Design review of a minibinder against a Kingella TOBE domain protein

A glutamine on a strand near the N terminus marks this site on the target, a TOBE domain protein from Kingella. Its amide can both donate and accept hydrogen bonds, and around it lie a basic loop, small strand residues and, farther off, a glutamate.

Target sequence: MKSSARNQFAGTIRHIEEWPHLWRIEVECGMRTVYAHISSASAAALRPFVGQTAVVMVKAPSVIVVTDPLPFRLSAENQMTCTVRKVEKGAVNNVVALEDEYGHSLAAAITLHSSEYLDLHEGQEVLAMFNADQTTLAVL

Starting binder: SPPKRRGLKMAAKMKAKLAKGYPELGEEFEALAKKIARQGKPDEALLKEQAAFRRKLRERVEGFDSDMESDIQVIFPLLAQ

The predicted pose of the binder on its target:
């Protein structure tokens, strides 16, 4: 699937929790679980099921990069300790290529100002996170 | 399985793309893809092997970008289905 979402986590649905107006989907992607939220209307249309192959899509601008999280506790359902692999310089935004401890790739798009403020560089350990409500679920 | 058949089609396209300028990497990609398809759900060692191969591509392939990396990151899990 070709998509403008640079982050695609392919895996298997392992758990579905039904809440009022919202379904919480857990997708096992290698060694990591990725969390997605879909509306009840979308759930009725997609009819997702445990054991189904799925892809969780997240746009690069929706990924938050944090350099010193402690002592804060953060509410994002998807949190990944990552190493910065590359900072790709752009005219308006930088794209930060990240790799988590299990080798999964992640891209964050941040402003030039934020990149300088965070002082991001290759080899740096950061926290990358994104909310389940910032995801889109595709099923196969 | 339908997801695995899709993964195999995507893998063939990626091998062809790599082979145009990097035939050894194309062969290495195919060998890894076959290993994943045979093993199914990857253990930690196989996940590390996949990550190491992606890092090799980033280092050696001129014009390697996040779109190519994303494609490979989707291909490998589909092959394991």
């Amino acid at each position: 699937m070709k998509s403008s979402a640079r982050n695609q986590f392919a895996g298997t649905i392992r758990h579905i929790e039904e809440w009022p107006h919202l379904w919480r989907i857990e997708v096992e992607c290698g060694m990591r679980t990725v969390y997605a939220h879909i509306s009840s209307a979308s759930a009725a249309a997609l009819r997702p099921f445990v054991g189904q192959t799925a892809v969780v899509m997240v746009k690069a601008p929706s990924v938050i990069v944090v350099t010193d999280p402690l002592p804060f506790r953060l509410s994002a359902e998807n949190q990944m300790t990552c190493t910065v692999r590359k900072v790709e310089k752009g005219a308006v935004n930088n794209v930060v290529a990240l790799e988590d401890e299990y080798g999964h790739s992640l891209a964050a798009a941040i402003t030039l100002h934020s990149s300088e403020y965070l002082d991001l560089h290759e080899g740096q350990e950061v926290l990358a996170m994104f909310n389940a409500d910032q995801t889109t679920l595709a099923v196969l | 399985s339908p997801p695995k058949r899709r993964g195999l089609k995507m893998a063939a396209k990626m091998k062809a793309k790599l082979a145009k300028g990097y035939p050894e990497l194309g062969e290495e990609f195919e060998a890894l893809a076959k290993k994943i398809a045979r093993q199914g759900k990857p253990d930690e060692a196989l996940l590390k092997e996949q990550a190491a191969f992606r890092r090799k591509l980033r280092e050696r392939v001129e014009g390697f970008d996040s779109d190519m990396e994303s494609d490979i990151q989707v291909i490998f899990p589909l092959l394991a289905q």

All structures here are computed, and each effect on binding is judged from a modelled interface, with nothing measured in the laboratory.

The starting binder, the first incumbent, meets the target mainly through two helices. Helix 4 runs past target R6, the glutamine Q8, A10 and T53, while helix 3 lies against target M31, E99 and G103.

The first variant is R55Y + S66E + Q81S. Binder R55 forms a salt bridge with target E99, S66 hydrogen-bonds to target R6, and Q81 bonds to target T12 and T53. Computed binding goes down sharply. No reliable pose emerges, so the lost salt bridge is only one possible cause among the combined changes.

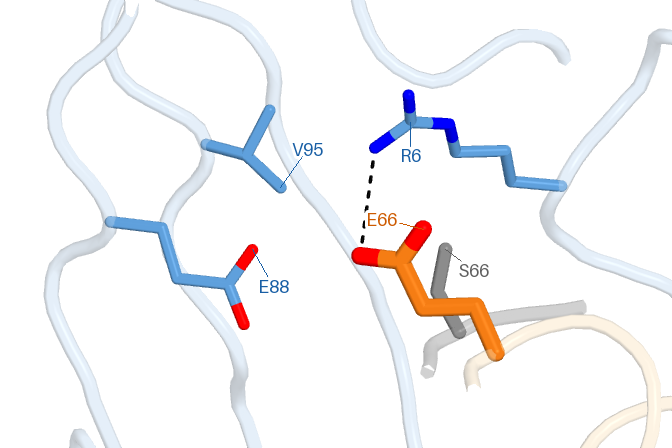
S66E near target R6, E88 and V95, with the old side chain gray, the new one orange and target residues blue. These views use one predicted model apiece and draw its polar contacts as dashes; the text goes by what most predictions agree on, which may be fewer bonds.

D67N changes a helix 4 aspartate that has no lasting target contact. Predicted affinity increases, and this variant becomes the incumbent. In a shifted pose, N67 rests against target K2 and hydrogen-bonds to Q8 and the S3 backbone, while binder R58 pairs with target E99. The likely advantage is that an amide can donate hydrogen bonds, which a carboxylate cannot.

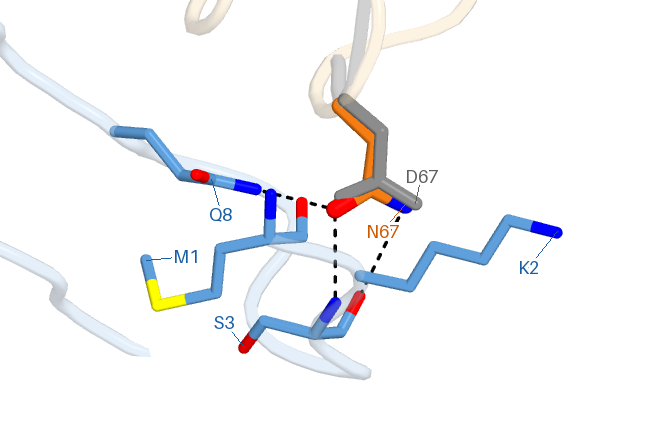
D67N with target M1, K2, S3 and Q8, the old binder laid onto the new pose.

S70W replaces a helix 4 serine that touches and hydrogen-bonds to target Q8. The edit is predicted to weaken binding greatly. Tryptophan keeps both interactions, but the binder moves, and its S66 and N67 lose their packing against target R6 and K2. The ring is probably too bulky to let its neighbours stay seated.

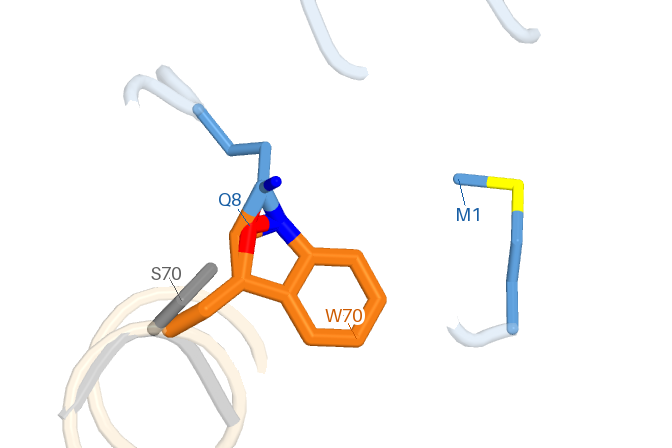
S70W with target M1 and Q8, the old binder laid onto the new pose.

A37V + R58M + S70V alters the same serine, a helix 2 alanine with no steady target contact, and helix 3's R58, which engages target E99, S105 and the G103 backbone. Computed binding goes up, and all three edits carry forward. The pose shifts, with V70 lying against target R6 and Q8, while V37 and M58 hold no steady contact. The valine at 70 is a plausible source of the gain, though this variant does not isolate it.

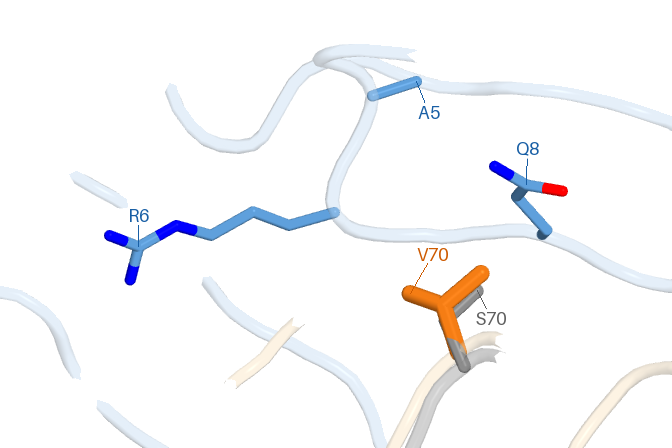
S70V with target A5, R6 and Q8, the old binder laid onto the new pose.

L78E puts a charge on helix 4 where leucine grazes target T53 and L140. Predicted affinity decreases steeply. The glutamate contacts both and hydrogen-bonds to T53, but the binder shifts, losing contacts that include its R54 salt bridge to target E99. Stripping water from a carboxylate beside target L140 may cost more than the new bond returns.

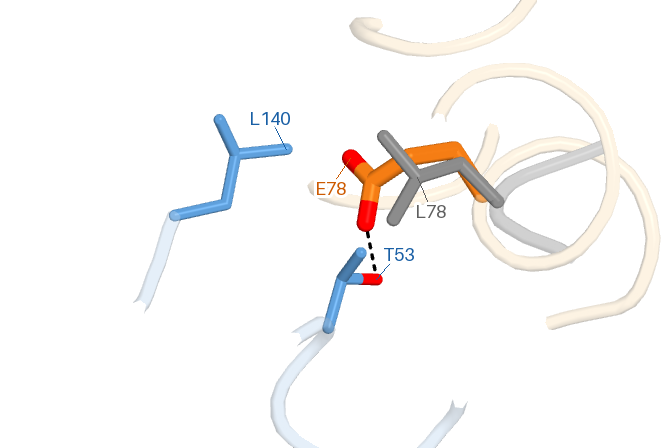
L78E with target T53 and L140, the old binder laid onto the new pose.

V70A trims the valine that sits against target R6 and Q8. The edit is predicted to be very damaging. Alanine only brushes R6 and no longer covers Q8, which suggests that this position needs enough bulk to reach the strand.

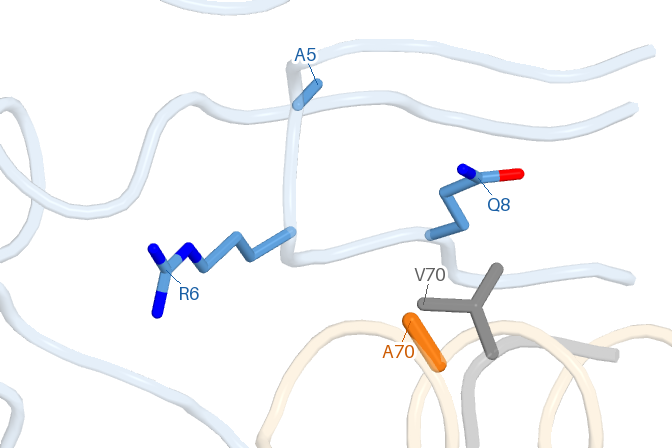
V70A with target A5, R6 and Q8.

P77I replaces a helix 4 proline resting on target A10. It is predicted to strengthen binding and joins the incumbent. Isoleucine covers target A10 and G11, and in the shifted pose binder S66 meets target R6 and the A5 backbone. Wider coverage of these small residues may help, as may a more regular helix without proline.

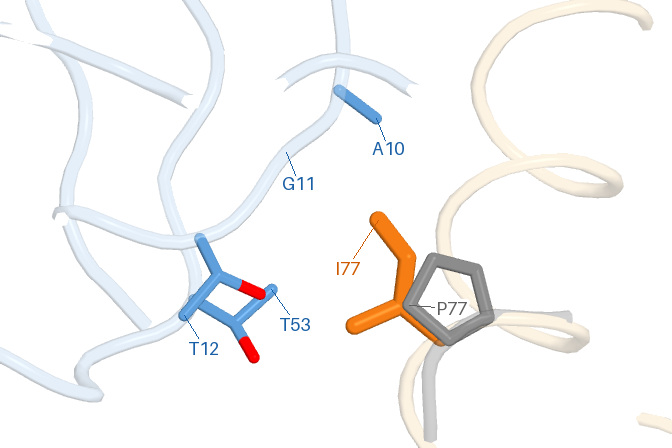
P77I with target A10, G11, T12 and T53, the old binder laid onto the new pose.

V70Q edits the valine that now nestles among target Q8, A10 and V55. Computed binding drops far below the incumbent's. There is no dependable pose to inspect, but a longer, polar side chain probably suits this partly nonpolar patch poorly.

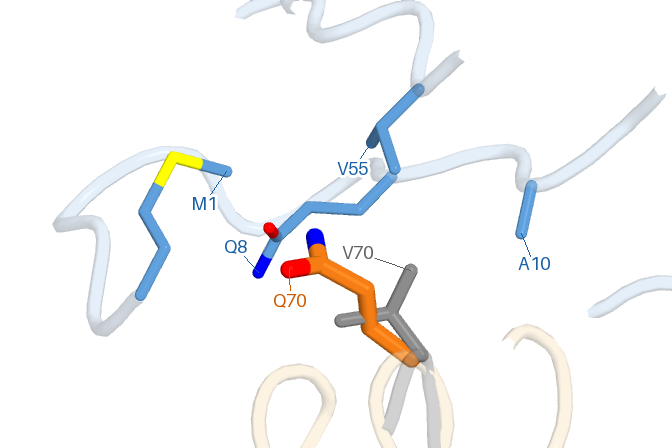
V70Q with target M1, Q8, A10 and V55, the variant laid onto the earlier pose.

N67R exchanges the asparagine that touches target K2 and bonds to Q8 and the S3 backbone. A large decrease in predicted affinity follows. Arginine lies along target M1 and K2 without those hydrogen bonds, and binder S66 loses its bond to the target A5 backbone. It seems too long for the spot, and its charge may be unwelcome beside K2.

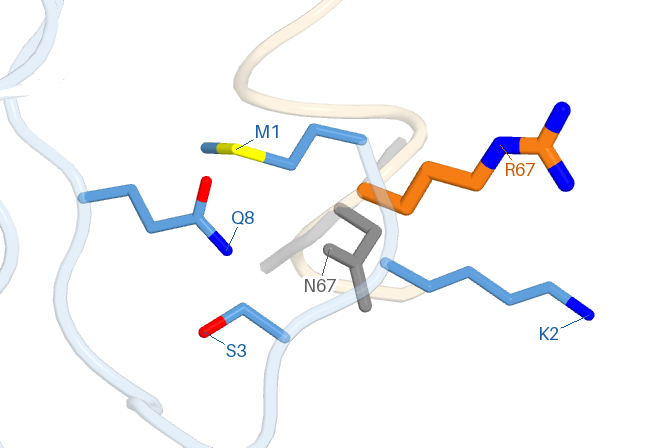
N67R with target M1, K2, S3 and Q8.

In M58Q + Q73Y + I77M, the outgoing methionine skims target S105, the glutamine bonds to the target A10 backbone, and the isoleucine covers A10 and G11. Together the edits are predicted to weaken binding severely. The binder cannot be placed with confidence, so contacts offer no explanation and no single edit takes the blame.

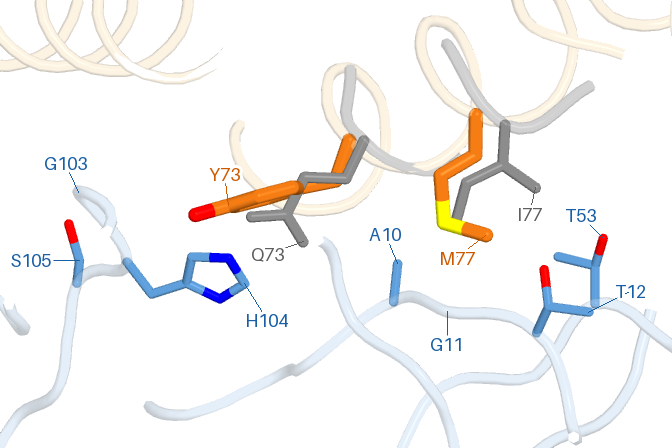
I77M and Q73Y with target A10, G11, T12, T53, G103, H104 and S105.

M58R returns the starting residue to helix 3, where methionine makes only glancing contact with target S105. The reversal is predicted to be advantageous and is kept. Arginine regains the salt bridge to target E99, the hydrogen bond to the G103 backbone and the packing on S105, probably because it combines reach, charge and donor groups. The earlier triple edit may therefore have gained in spite of R58M.

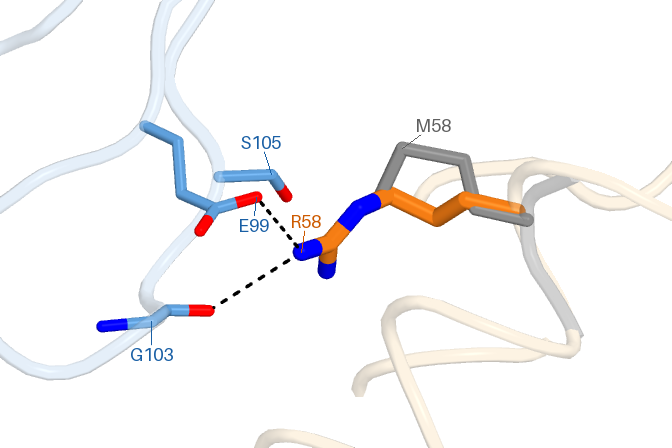
M58R with target E99, G103 and S105.

Q73Y, now on its own, replaces a helix 4 glutamine leaning on target A10. Computed binding goes down. Tyrosine touches target A10 and H104, but binder V70 loses contact with A10, so the ring may gain its surface at a neighbour's expense.

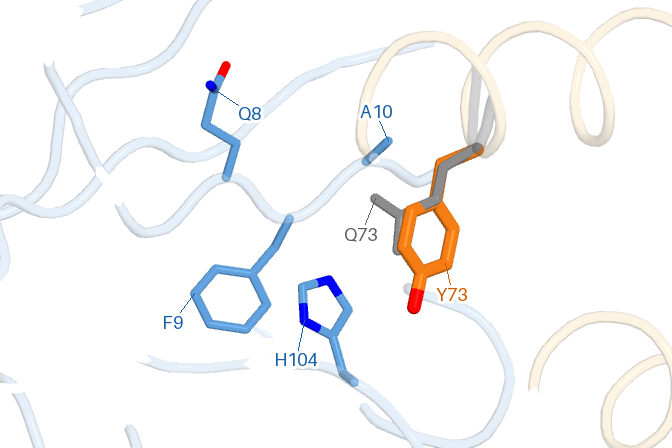
Q73Y with target Q8, F9, A10 and H104.

N67M substitutes a nonpolar side chain for the amide that meets target K2, S3 and Q8. Predicted affinity decreases greatly. Methionine retains only the K2 contact, and binder S66 also loses its bonds to target Q8 and the A5 backbone. Since a neutral replacement suffers as arginine does, the missing hydrogen bonds are a likelier common cause than charge.

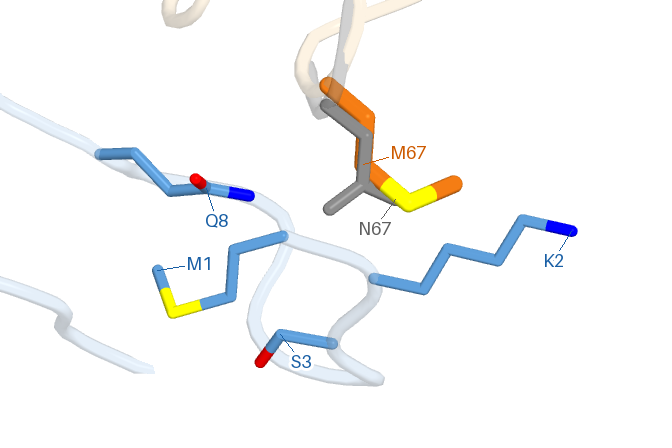
N67M with target M1, K2, S3 and Q8.

R58H + E69Y + V74Y spans both interface helices. Binder R58 engages target E99, G103 and S105, E69 bonds to target S105, and V74 lightly touches target A10, V55 and L140. The combination is predicted to be highly damaging. H58 keeps its neighbours but lacks the salt bridge, Y69 contacts target H104 and S105, and Y74 scarcely reaches target M1. The pose shifts and binder S66 loses its hold on target A5, R6 and Q8. Either loss could matter, and the edits cannot be separated.

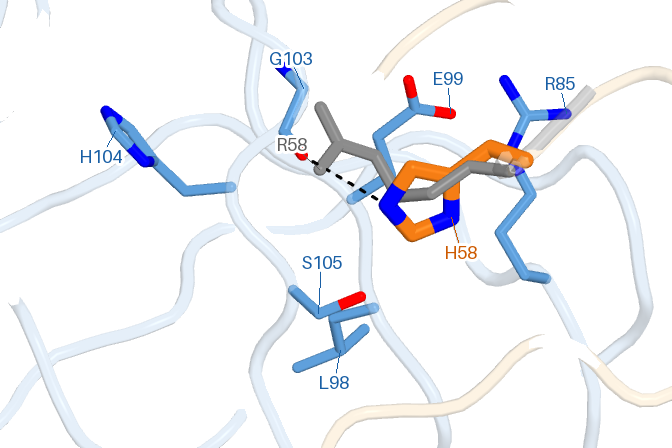
R58H with target R85, L98, E99, G103, H104 and S105, the old binder laid onto the new pose.

I77T puts a smaller, polar residue in place of the isoleucine over target A10 and G11. The edit is predicted to be tolerated, with binding about unchanged, and the incumbent keeps I77. Threonine contacts target G11 and T53. Both residues branch at the beta carbon, so that shape, or simply the absence of proline, may matter more than hydrophobicity.

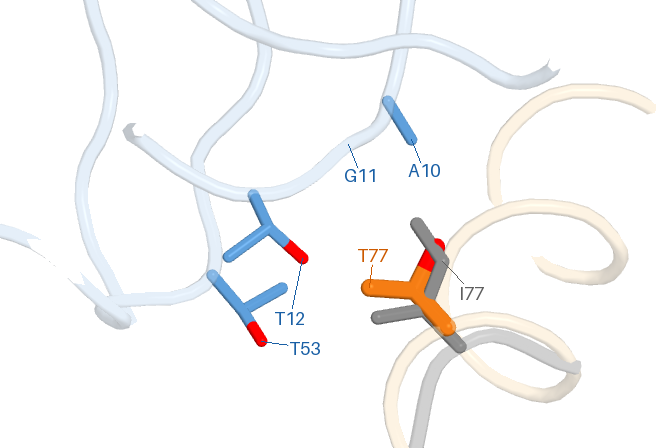
I77T with target A10, G11, T12 and T53.

A51Q + D71A + L78K changes an alanine just reaching target Y102 and G103, an aspartate grazing target M1, and the leucine now resting on target L140. Computed binding goes down by a wide margin. Q51 contacts target Y102 and bonds to its backbone, A71 has no steady partner, and K78 stays against L140. The contacts do not clearly explain the drop, though a charge at binder position 78 is a feature shared with L78E.

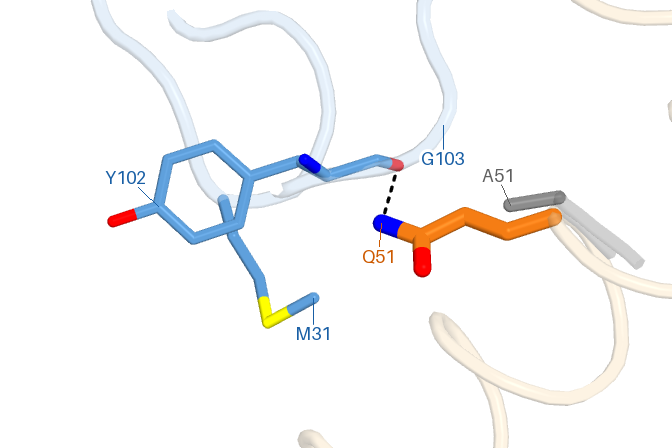
A51Q with target M31, Y102 and G103.

The best design overall is the incumbent established by M58R. It differs from the start by A37V + D67N + S70V + P77I, and its predicted binding is far stronger, with a confidently modelled interface.

Final binder: SPPKRRGLKMAAKMKAKLAKGYPELGEEFEALAKKIVRQGKPDEALLKEQAAFRRKLRERVEGFDSNMEVDIQVIFILLAQ

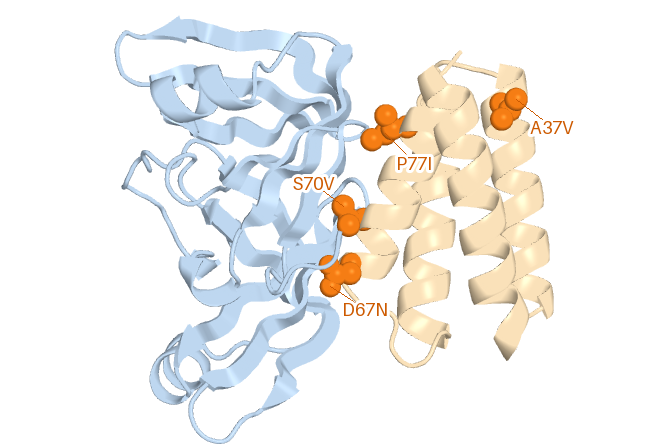
The whole final complex, with the target pale blue, the binder pale orange and side chains that differ from the start as orange spheres.

The predictions favor a binder whose helix 4 fits closely around target Q8. Binder position 67 does best as asparagine, bonding to Q8 and the S3 backbone, with binder S66 engaging target A5, R6 and Q8 beside it. Position 70 favors a compact nonpolar side chain such as valine against target Q8, A10 and V55, and position 77 accepts isoleucine or threonine over target G11. On helix 3, arginine is favored at 58, where it joins binder R55 in pairing with target E99. Binder E44 and L47 cover target M31 but are untested, and V37 has no demonstrated role.

The predictions disfavor aspartate, arginine or methionine at binder position 67, alanine, glutamine or tryptophan at 70, proline at 77, and tyrosine at 73. They also favor keeping leucine at 78 beside target L140, avoiding glutamate and, less certainly, lysine. A new contact from a larger side chain tends not to improve computed binding when it unseats the binder residues gathered around target Q8.